# Reading a nanobody interface on a Phytoplasma tRNA methyltransferase

The target is a tRNA methyltransferase from Phytoplasma, or possibly one domain of it. The site combines a helical surface with a stretch of beta strand, and the binder is a 126-residue nanobody.

Target sequence: MKRIPFIASLTKGYNTVLDIGTDHGLVLKKAFQKGYIQKAIASDLRSKPLLQSQKNLQNYPVTFYLSDGFAKIDQDFDLALICGLGTHTIIKILEQAPNKSKHFVLGAQSKQKYLKQWLSENHFTTLAEYYLFDKFFYSFLKITGIN

Starting binder: EVQLVESGGGLVQPGGSLRLSCAASGFTFDGLYYIHWVRRAPGKGEELVARIDAKDGSTYYADSVKGRFTISADISKNTAYLQMNSLRVEDTAVYYCARMRTIDGPDFVAYINIHWGQGTLVTVSS

Folding the sequences together gives this model.
């Protein structure tokens, strides 16, 4: 799965990474294995995937939250990953962000044009746009905003 | 300002041919960036169709178009082309020219610093 090593590579240079919708925790696991990050926060709305992430990340310094986006997360971070989600969900999560001036990596499943328009209208700056090739292009945005 | 302007789209019957052009301004083809043709069919994501390194002529084609489409570049005109032959209904899409730089990774192929054109519509129908 090429998505896992690619998203993990985007964490390089950040100390604490939050993975919203971490699923089985495989992106964070790859980031730790490669030495890109020092500690992480893993969250998912769903208890079953989050439990699996706890097993996969048991040997790394990770804090876990069963959370709808940022709702229950009370720990600080340097980069938030919001990937593998629909654009509407990503927007809802970004509206909740406690500090919009942090860095965010977004991986929307669809409606990327609408996401970009919304980001512009809501004072987010695109720091980089990435495309992962795996038979098709999958787009990712690194952004920062203003509080 | 980097700009890419596509032209040459239109309506064509199955089995027909079209030649798309991508005129570049604000940069010259230099080998740090590949020029790509990417298409977006209704309700689908962006599919890489073809890529060329204008400096050394190396190319890539999606399996769906291999043998039917040819990408080329004319450095003196700062223009890339996509010759599309034996067109099929499933080739119907908006075709975009894009300039991209590769991000090196042992486990993936990814791109950054993307500049897109506005696209040109190709419709293949009887």
């Amino acid at each position: 799965m090429k998505r896992i090593p690619f998203i993990a590579s985007l964490t390089k240079g950040y100390n604490t990474v939050l993975d919203i919708g971490t699923d089985h925790g495989l992106v964070l696991k790859k980031a730790f294995q490669k030495g890109y990050i020092q500690k992480a926060i893993a969250s998912d709305l769903r208890s079953k995937p989050l439990l699996q992430s706890q097993k996969n990340l048991q040997n790394y310094p990770v804090t876990f939250y069963l959370s709808d986006g940022f709702a229950k997360i009370d720990q600080d971070f340097d980069l938030a990953l919001i990937c593998g989600l629909g654009t509407h969900t990503i927007i809802k999560i970004l509206e909740q962000a406690p500090n919009k001036s942090k860095h965010f990596v977004l991986g929307a499943q669809s409606k990327q044009k609408y996401l970009k328009q919304w980001l512009s209208e809501n004072h987010f700056t695109t720091l980089a746009e990435y495309y992962l090739f795996d038979k098709f292009f999958y787009s990712f945005l690194k952004i920062t905003g203003i509080n | 300002e980097v700009q890419l302007v596509e032209s040459g789209g239109g309506l064509v019957q199955p089995g027909g041919s079209l030649r798309l052009s991508c005129a570049a301004s604000g940069f010259t083809f230099d080998g740090l960036y590949y020029i790509h043709w990417v298409r977006r069919a209704p309700g689908k994501g962006e599919e890489l169709v073809a890529r060329i390194d204008a400096k050394d002529g190396s190319t890539y084609y999606a399996d769906s178009v291999k043998g039917r489409f040819t990408i080329s570049a004319d450095i003196s005109k700062n223009t890339a082309y996509l010759q599309m032959n034996s067109l099929r209904v499933e080739d119907t899409a908006v075709y975009y020219c894009a300039r991209m730089r590769t991000i090196d990774g042992p486990d993936f192929v990814a791109y950054i610093n993307i500049h897109w054109g506005q696209g040109t519509l190709v419709t293949v129908s009887s």

Numbering runs sequentially along each chain, without an antibody scheme. The target's helices offer Pro5, Phe6 and Ser9, while its strands offer Glu129, Tyr130, Tyr131, Phe133 and Phe137. The binder meets them mainly through its CDR3 loop, helped by framework residues.

All structures and binding effects here are computed, and none has been measured. Each step mutates the binder and is compared with the best design so far.

## Step 1: Tyr111Val

Problem: In CDR3, Tyr111 forms a backbone hydrogen bond with target Tyr131 and rests against target Phe137. What's the verdict on Tyr111Val?

Solution: Unfavourable, with weaker predicted binding. The variant has no reliable bound position, perhaps because short, branched valine cannot reproduce tyrosine's fit. The starting design stays.

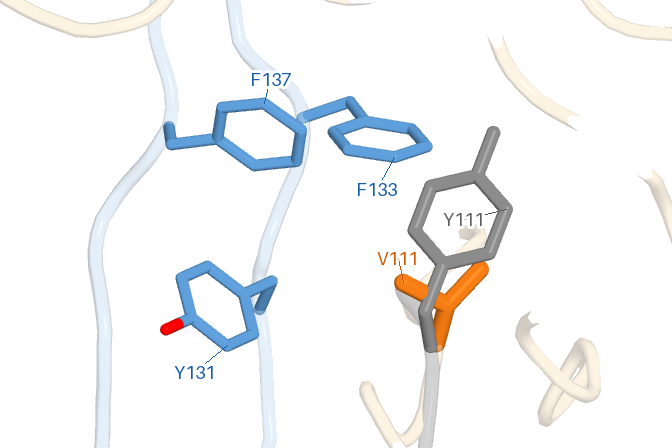
Tyr111Val, with the old side chain in gray, the new one in orange, and target Tyr131, Phe133 and Phe137 in blue. In every panel, a dashed line is a polar contact in that particular model; a bond that most other predictions lack is treated as absent in the text.

## Step 2: Thr102Ala and Asn113Leu

Problem: Neither CDR3 residue holds a steady contact with the target. Do Thr102Ala and Asn113Leu make this a better binder?

Solution: Yes, they are predicted to, and both are kept. Leu113 forms a backbone hydrogen bond with target Glu129 and lies against it and target Tyr131. Binder Met100 shifts onto that tyrosine, while some contacts with target Phe136 and Phe137 disappear. Leucine's nonpolar packing may steady the backbone pairing, though neither mutation is tested alone.

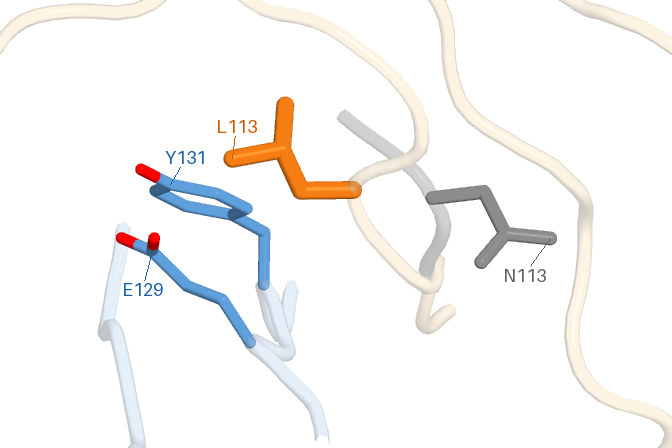
Asn113Leu beside target Glu129 and Tyr131.

## Step 3: Asp104Arg

Problem: Asp104, in CDR3, has no lasting target contact. Would Asp104Arg hurt how the binder sticks?

Solution: No, it is predicted to help greatly, and it is carried forward. Arg104 has no lasting contact either. Binder Met100 gains contact with target Phe133, and binder Trp116 with target Tyr131, while binder Val109 and Ala110 give up interactions. The charge reversal may reshape the loop, but the contacts do not explain so large a gain.

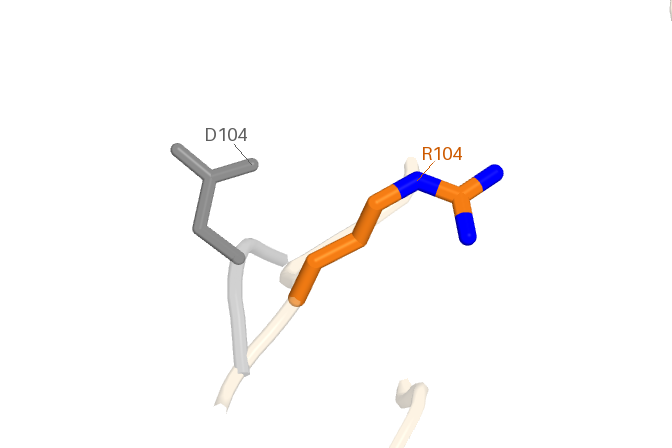
Asp104Arg, with no target residue near enough to draw.

## Step 4: Ile114Ala

Problem: Ile114, in CDR3, touches target Tyr131 in the starting design but no longer does so steadily. Does Ile114Ala make the association less stable?

Solution: No, predicted stability is about the same. Alanine also finds no partner, suggesting that this side chain contributes little. Ile114 stays.

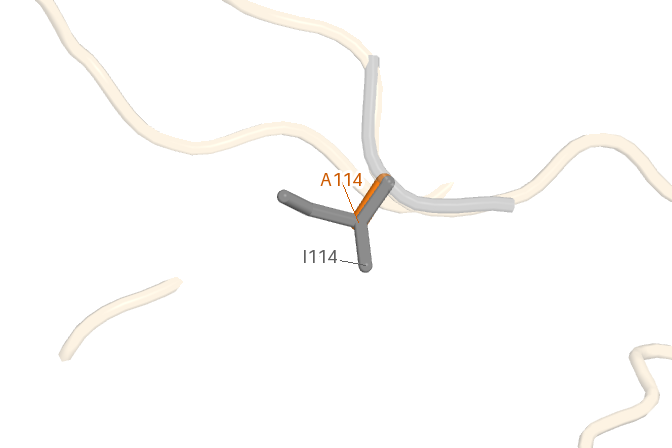
Ile114Ala, with no target residue in drawing range.

## Step 5: Asp107Asn and Ala110Phe

Problem: In CDR3, Asp107 touches target Pro5, and Ala110 touches target Phe6. Up, down or flat: how do Asp107Asn and Ala110Phe affect binding?

Solution: Sharply down in the prediction, with no dependable bound arrangement, so both are dropped. Phenylalanine may crowd a space suited to alanine, though the lost charge could also matter.

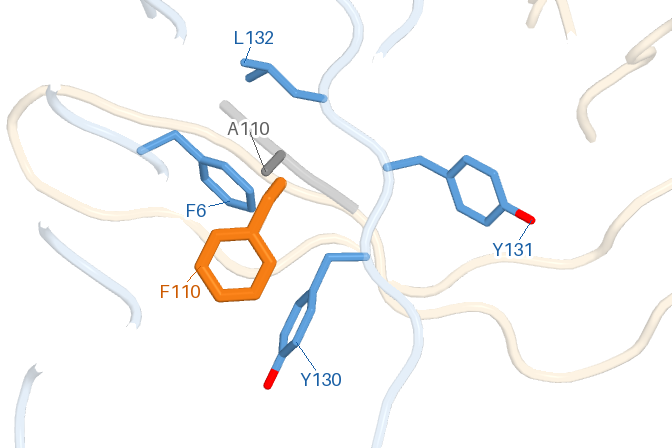
Ala110Phe among target Phe6, Tyr130, Tyr131 and Leu132.

## Step 6: Met100Gly and Ala110Val

Problem: CDR3's Met100 lies against target Tyr131 and Phe133, and its Ala110 against target Phe6. How does a variant with Met100Gly and Ala110Val compare in affinity with the best design so far?

Solution: It is predicted to fall far short and is set aside. The binder cannot be placed with confidence. Glycine removes a packing side chain and valine adds bulk near the helix, so either could be responsible.

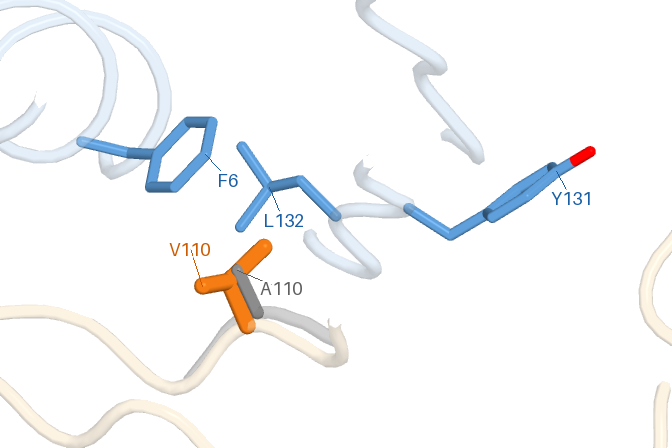
Ala110Val beside target Phe6, Tyr131 and Leu132.

## Step 7: Asp107Leu and Tyr111Lys

Problem: Binder Asp107 touches target Pro5. Binder Tyr111 pairs with the backbone of target Tyr131 and now leans on target Phe133. What's the verdict on Asp107Leu with Tyr111Lys?

Solution: Very unfavourable, with much weaker predicted binding and no trustworthy bound structure. Neither is kept. Charged lysine probably suits this aromatic surface poorly, but its effect cannot be separated from leucine's.

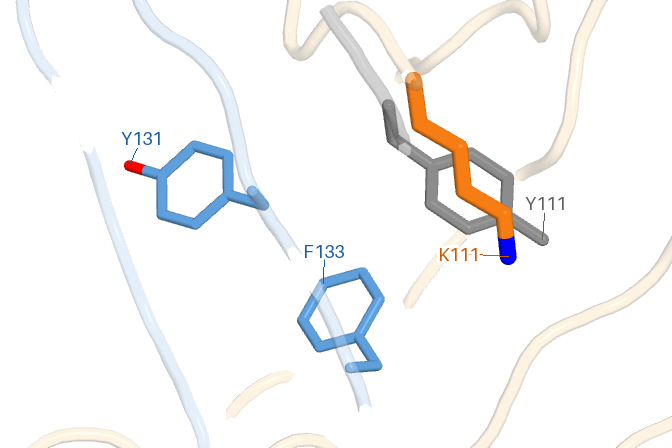
Tyr111Lys, laid onto the earlier design's pose, with target Tyr131 and Phe133.

## Step 8: Ala110Gly

Problem: Binder Ala110 sits against target Phe6. Does Ala110Gly make this a better binder?

Solution: No, it is predicted to be much the same, so alanine stays. Gly110 only grazes target Phe6, Tyr131 and Leu132, while binder Asp107 gains a backbone hydrogen bond to target Lys2. Alanine's methyl group appears dispensable.

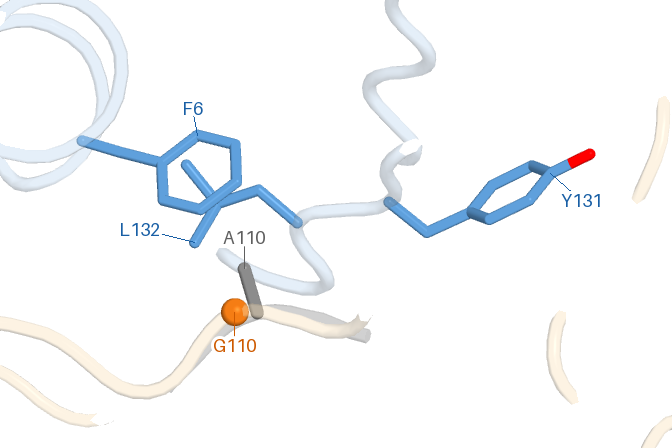
Ala110Gly near target Phe6, Tyr131 and Leu132.

## Step 9: Leu113Ile

Problem: Binder Leu113 pairs with the backbone of target Glu129 and nestles against it and target Tyr131. Would Leu113Ile hurt binding?

Solution: Yes, it is predicted to hurt badly, and leucine stays. Ile113 keeps the same contacts. However, binder Met100 leaves target Phe133, binder Trp116 moves its hydrogen bond from target Tyr131 to Glu129, and binder Glu46 bonds to that tyrosine instead. Branching closer to the backbone may disturb neighbouring residues.

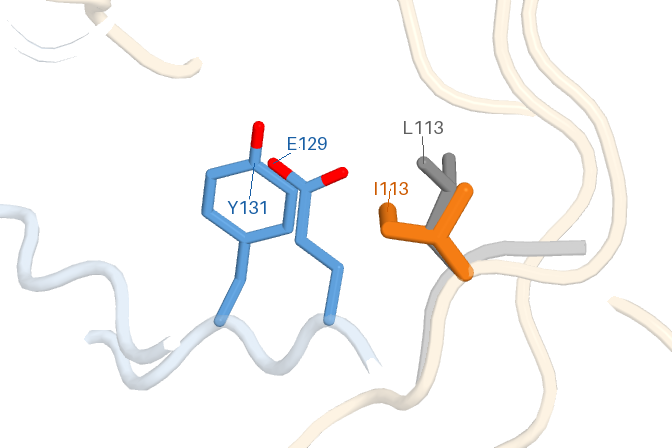
Leu113Ile against target Glu129 and Tyr131.

## Step 10: Phe108Ile

Problem: Phe108, in CDR3, covers target Pro5, Phe6 and Ser9. Does Phe108Ile make the association less stable?

Solution: Yes, the modelled association becomes far less stable, so phenylalanine stays. Ile108 touches target Lys2 and Phe6. Binder Asp107 loses target Pro5, and binder Trp116 loses target Tyr131. The broad ring probably anchors the loop on the helix in a way isoleucine cannot.

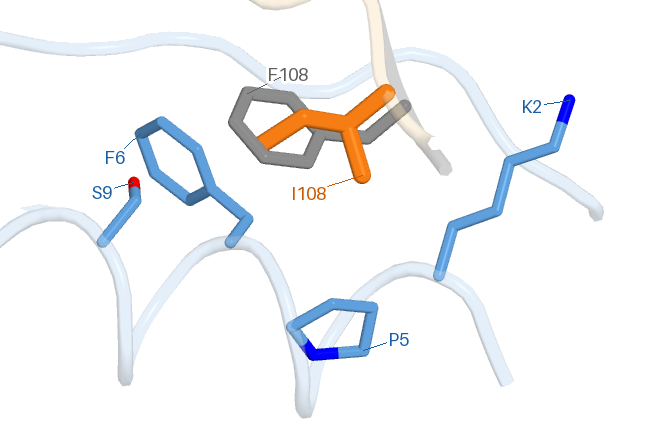
Phe108Ile with target Lys2, Pro5, Phe6 and Ser9.

## Step 11: Tyr111His

Problem: Binder Tyr111 bonds to the backbone of target Tyr131 and contacts target Phe133. Up, down or flat: how does Tyr111His affect binding?

Solution: Down, by prediction, so tyrosine stays. His111 preserves both contacts, but binder Val38 leaves target Phe137 and binder Trp116 loses its hydrogen bond to target Tyr131. A smaller, more polar ring may fill this space less well.

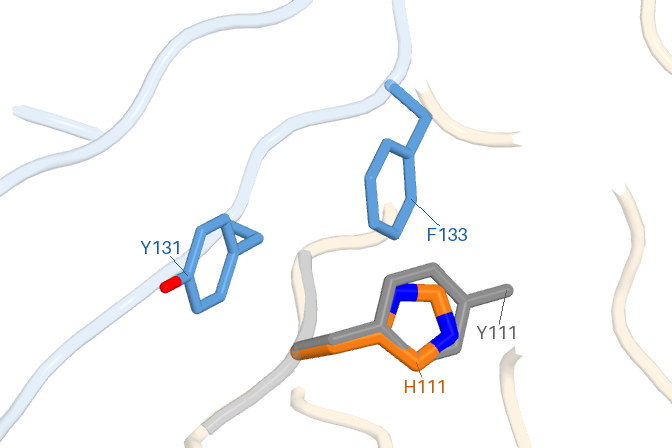
Tyr111His beside target Tyr131 and Phe133.

## Step 12: Arg51Leu

Problem: Arg51, in CDR2, only brushes target Phe133. How does Arg51Leu compare in affinity with the best design so far?

Solution: Its predicted affinity falls short, and it is dropped. Leu51 makes no steady contact. Binder His36, Met100 and Tyr111 all lose target Phe133, although binder Tyr60 gains it. Arginine may help organise the residues around that ring.

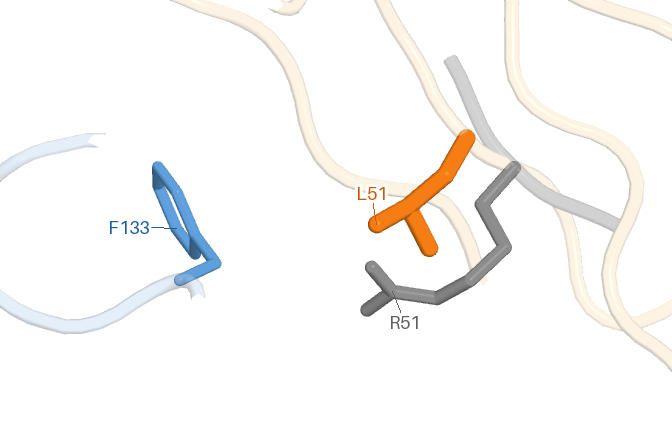
Arg51Leu near target Phe133.

## Step 13: Ala54Leu

Problem: Ala54, in CDR2, has no regular partner on the target. What's the verdict on Ala54Leu?

Solution: Favourable: predicted binding improves, making this the best design so far. Leu54 has no regular partner either, so the contacts leave the gain unexplained.

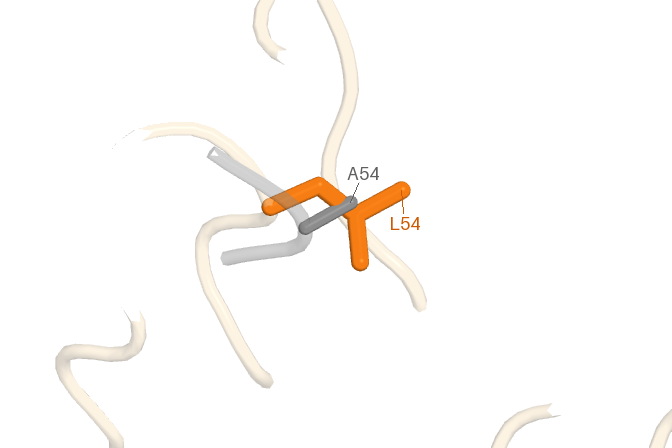
Ala54Leu, with no target residue close enough to show.

## Step 14: Met100Phe and Tyr111Trp

Problem: Binder Met100 and Tyr111 both engage target Tyr131 and Phe133. Do Met100Phe and Tyr111Trp make this a better binder?

Solution: No, a worse one in the prediction, and neither is kept. The contacts persist, and Trp111 adds packing against target Tyr131. Two bulkier side chains may fit awkwardly together, but the contacts show no clear cause.

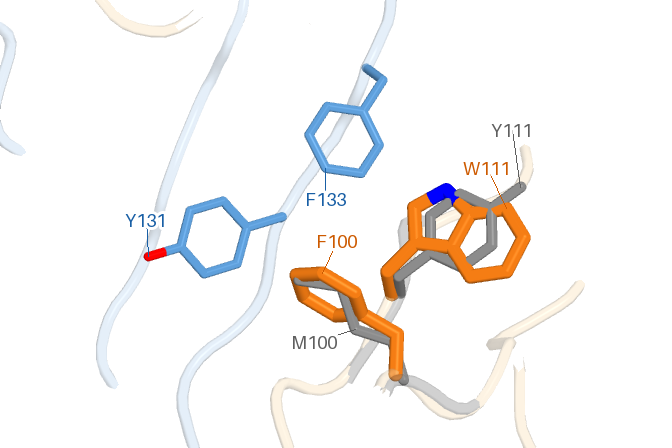
Tyr111Trp and Met100Phe around target Tyr131 and Phe133.

## Step 15: Tyr111Trp and Leu113Glu

Problem: Binder Tyr111 engages target Tyr131 and Phe133, while binder Leu113 engages target Glu129 and Tyr131. Would Tyr111Trp with Leu113Glu hurt binding?

Solution: Yes, the expected loss is large, and both are dropped. Trp111 keeps tyrosine's contacts and again adds packing, but Glu113 disengages and binder Met100 loses target Tyr131. Repulsion from target Glu129 is plausible, though this pair alone cannot assign the blame.

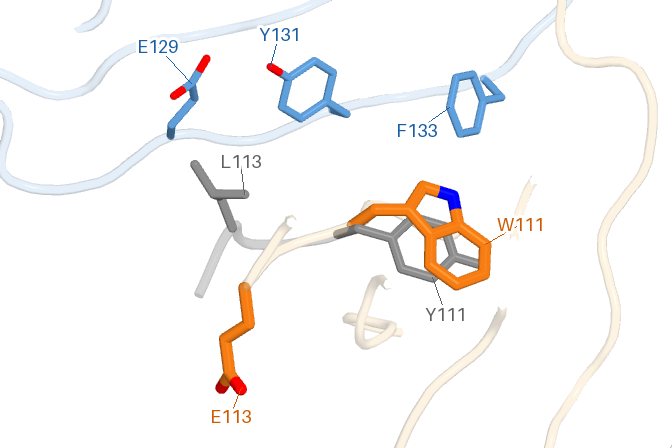
Tyr111Trp and Leu113Glu with target Glu129, Tyr131 and Phe133.

## Step 16: Leu113Glu

Problem: Binder Leu113 supplies a backbone bond to target Glu129 and packing against target Glu129 and Tyr131. Does Leu113Glu alone make the association less stable?

Solution: Yes, computed stability falls steeply, so leucine stays. Glu113 loses those contacts, and new packing by binder Tyr111, Ile114 and Trp116 does not compensate. This mutation suffices for a large loss, probably by replacing nonpolar packing with a negative charge beside another.

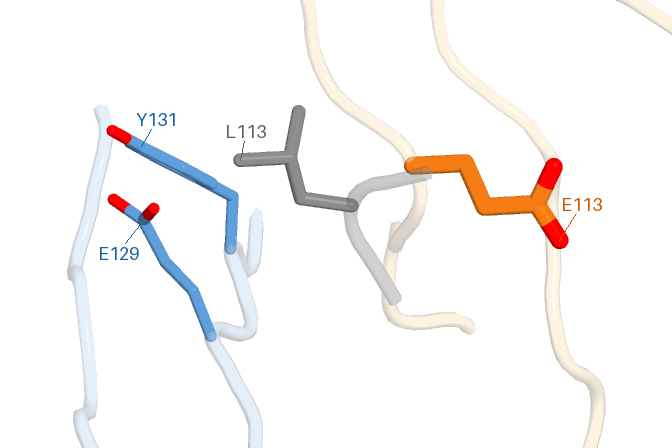
Leu113Glu beside target Glu129 and Tyr131.

## Step 17: Ile103Met and Tyr111Leu

Problem: In CDR3, Ile103 rests on target Tyr130, and Tyr111 engages target Tyr131 and Phe133. Up, down or flat: how do Ile103Met and Tyr111Leu affect binding?

Solution: Far down, as modelled, so neither is kept. Met103 additionally reaches target Phe6. Leu111 keeps the backbone bond but loses target Phe133, as do binder His36 and Met100, and binder Asp107 loses a salt bridge to target Lys30. The missing ring may loosen the aromatic cluster, although methionine could contribute.

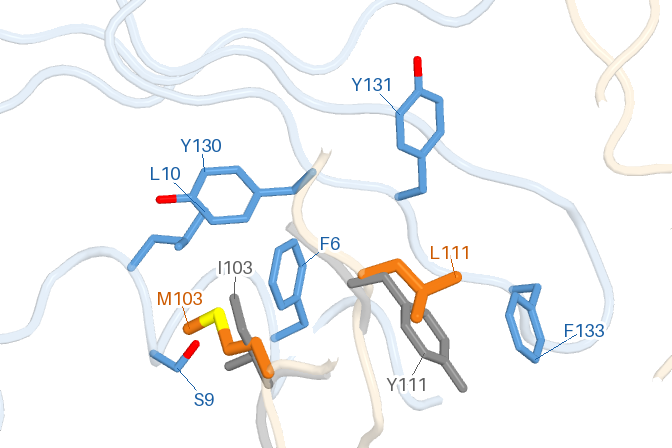
Tyr111Leu and Ile103Met with target residues including Phe6, Tyr130, Tyr131 and Phe133.

## What this target wants

The best design overall carries Ala54Leu, Thr102Ala, Asp104Arg and Asn113Leu. It is predicted to bind far better than the start, with a confidently modelled interface.

Final binder: EVQLVESGGGLVQPGGSLRLSCAASGFTFDGLYYIHWVRRAPGKGEELVARIDLKDGSTYYADSVKGRFTISADISKNTAYLQMNSLRVEDTAVYYCARMRAIRGPDFVAYILIHWGQGTLVTVSS

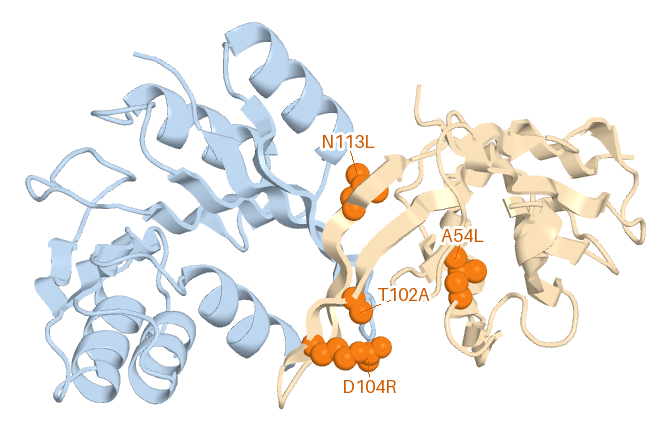
The final complex, with the target in pale blue, the binder in pale orange and side chains that differ from the start as orange spheres.

The predictions favour a CDR3 that pairs with the target's strand, joining the backbones of binder positions 111 and 113 to target Tyr131 and Glu129. At 113 they favour leucine, with glutamate and even isoleucine faring far worse. At 111 they favour tyrosine over valine or histidine, and every paired change that replaces it also loses.

Against the helix, they favour an aromatic ring at binder position 108 and a small residue, alanine or glycine, at 110. Bulk at 110 looks risky, though it is only tried alongside other mutations.

Around this core, binder His36, Leu48 and Met100 surround target Phe133, binder Ile103 and Ile112 meet target Tyr130, and binder Trp116 holds target Tyr131. The predictions also favour binder Arg51, Leu54 and Arg104, despite little or no direct contact. Above all, they argue against a negative charge beside target Glu129 and against giving up the rings at binder positions 108 and 111.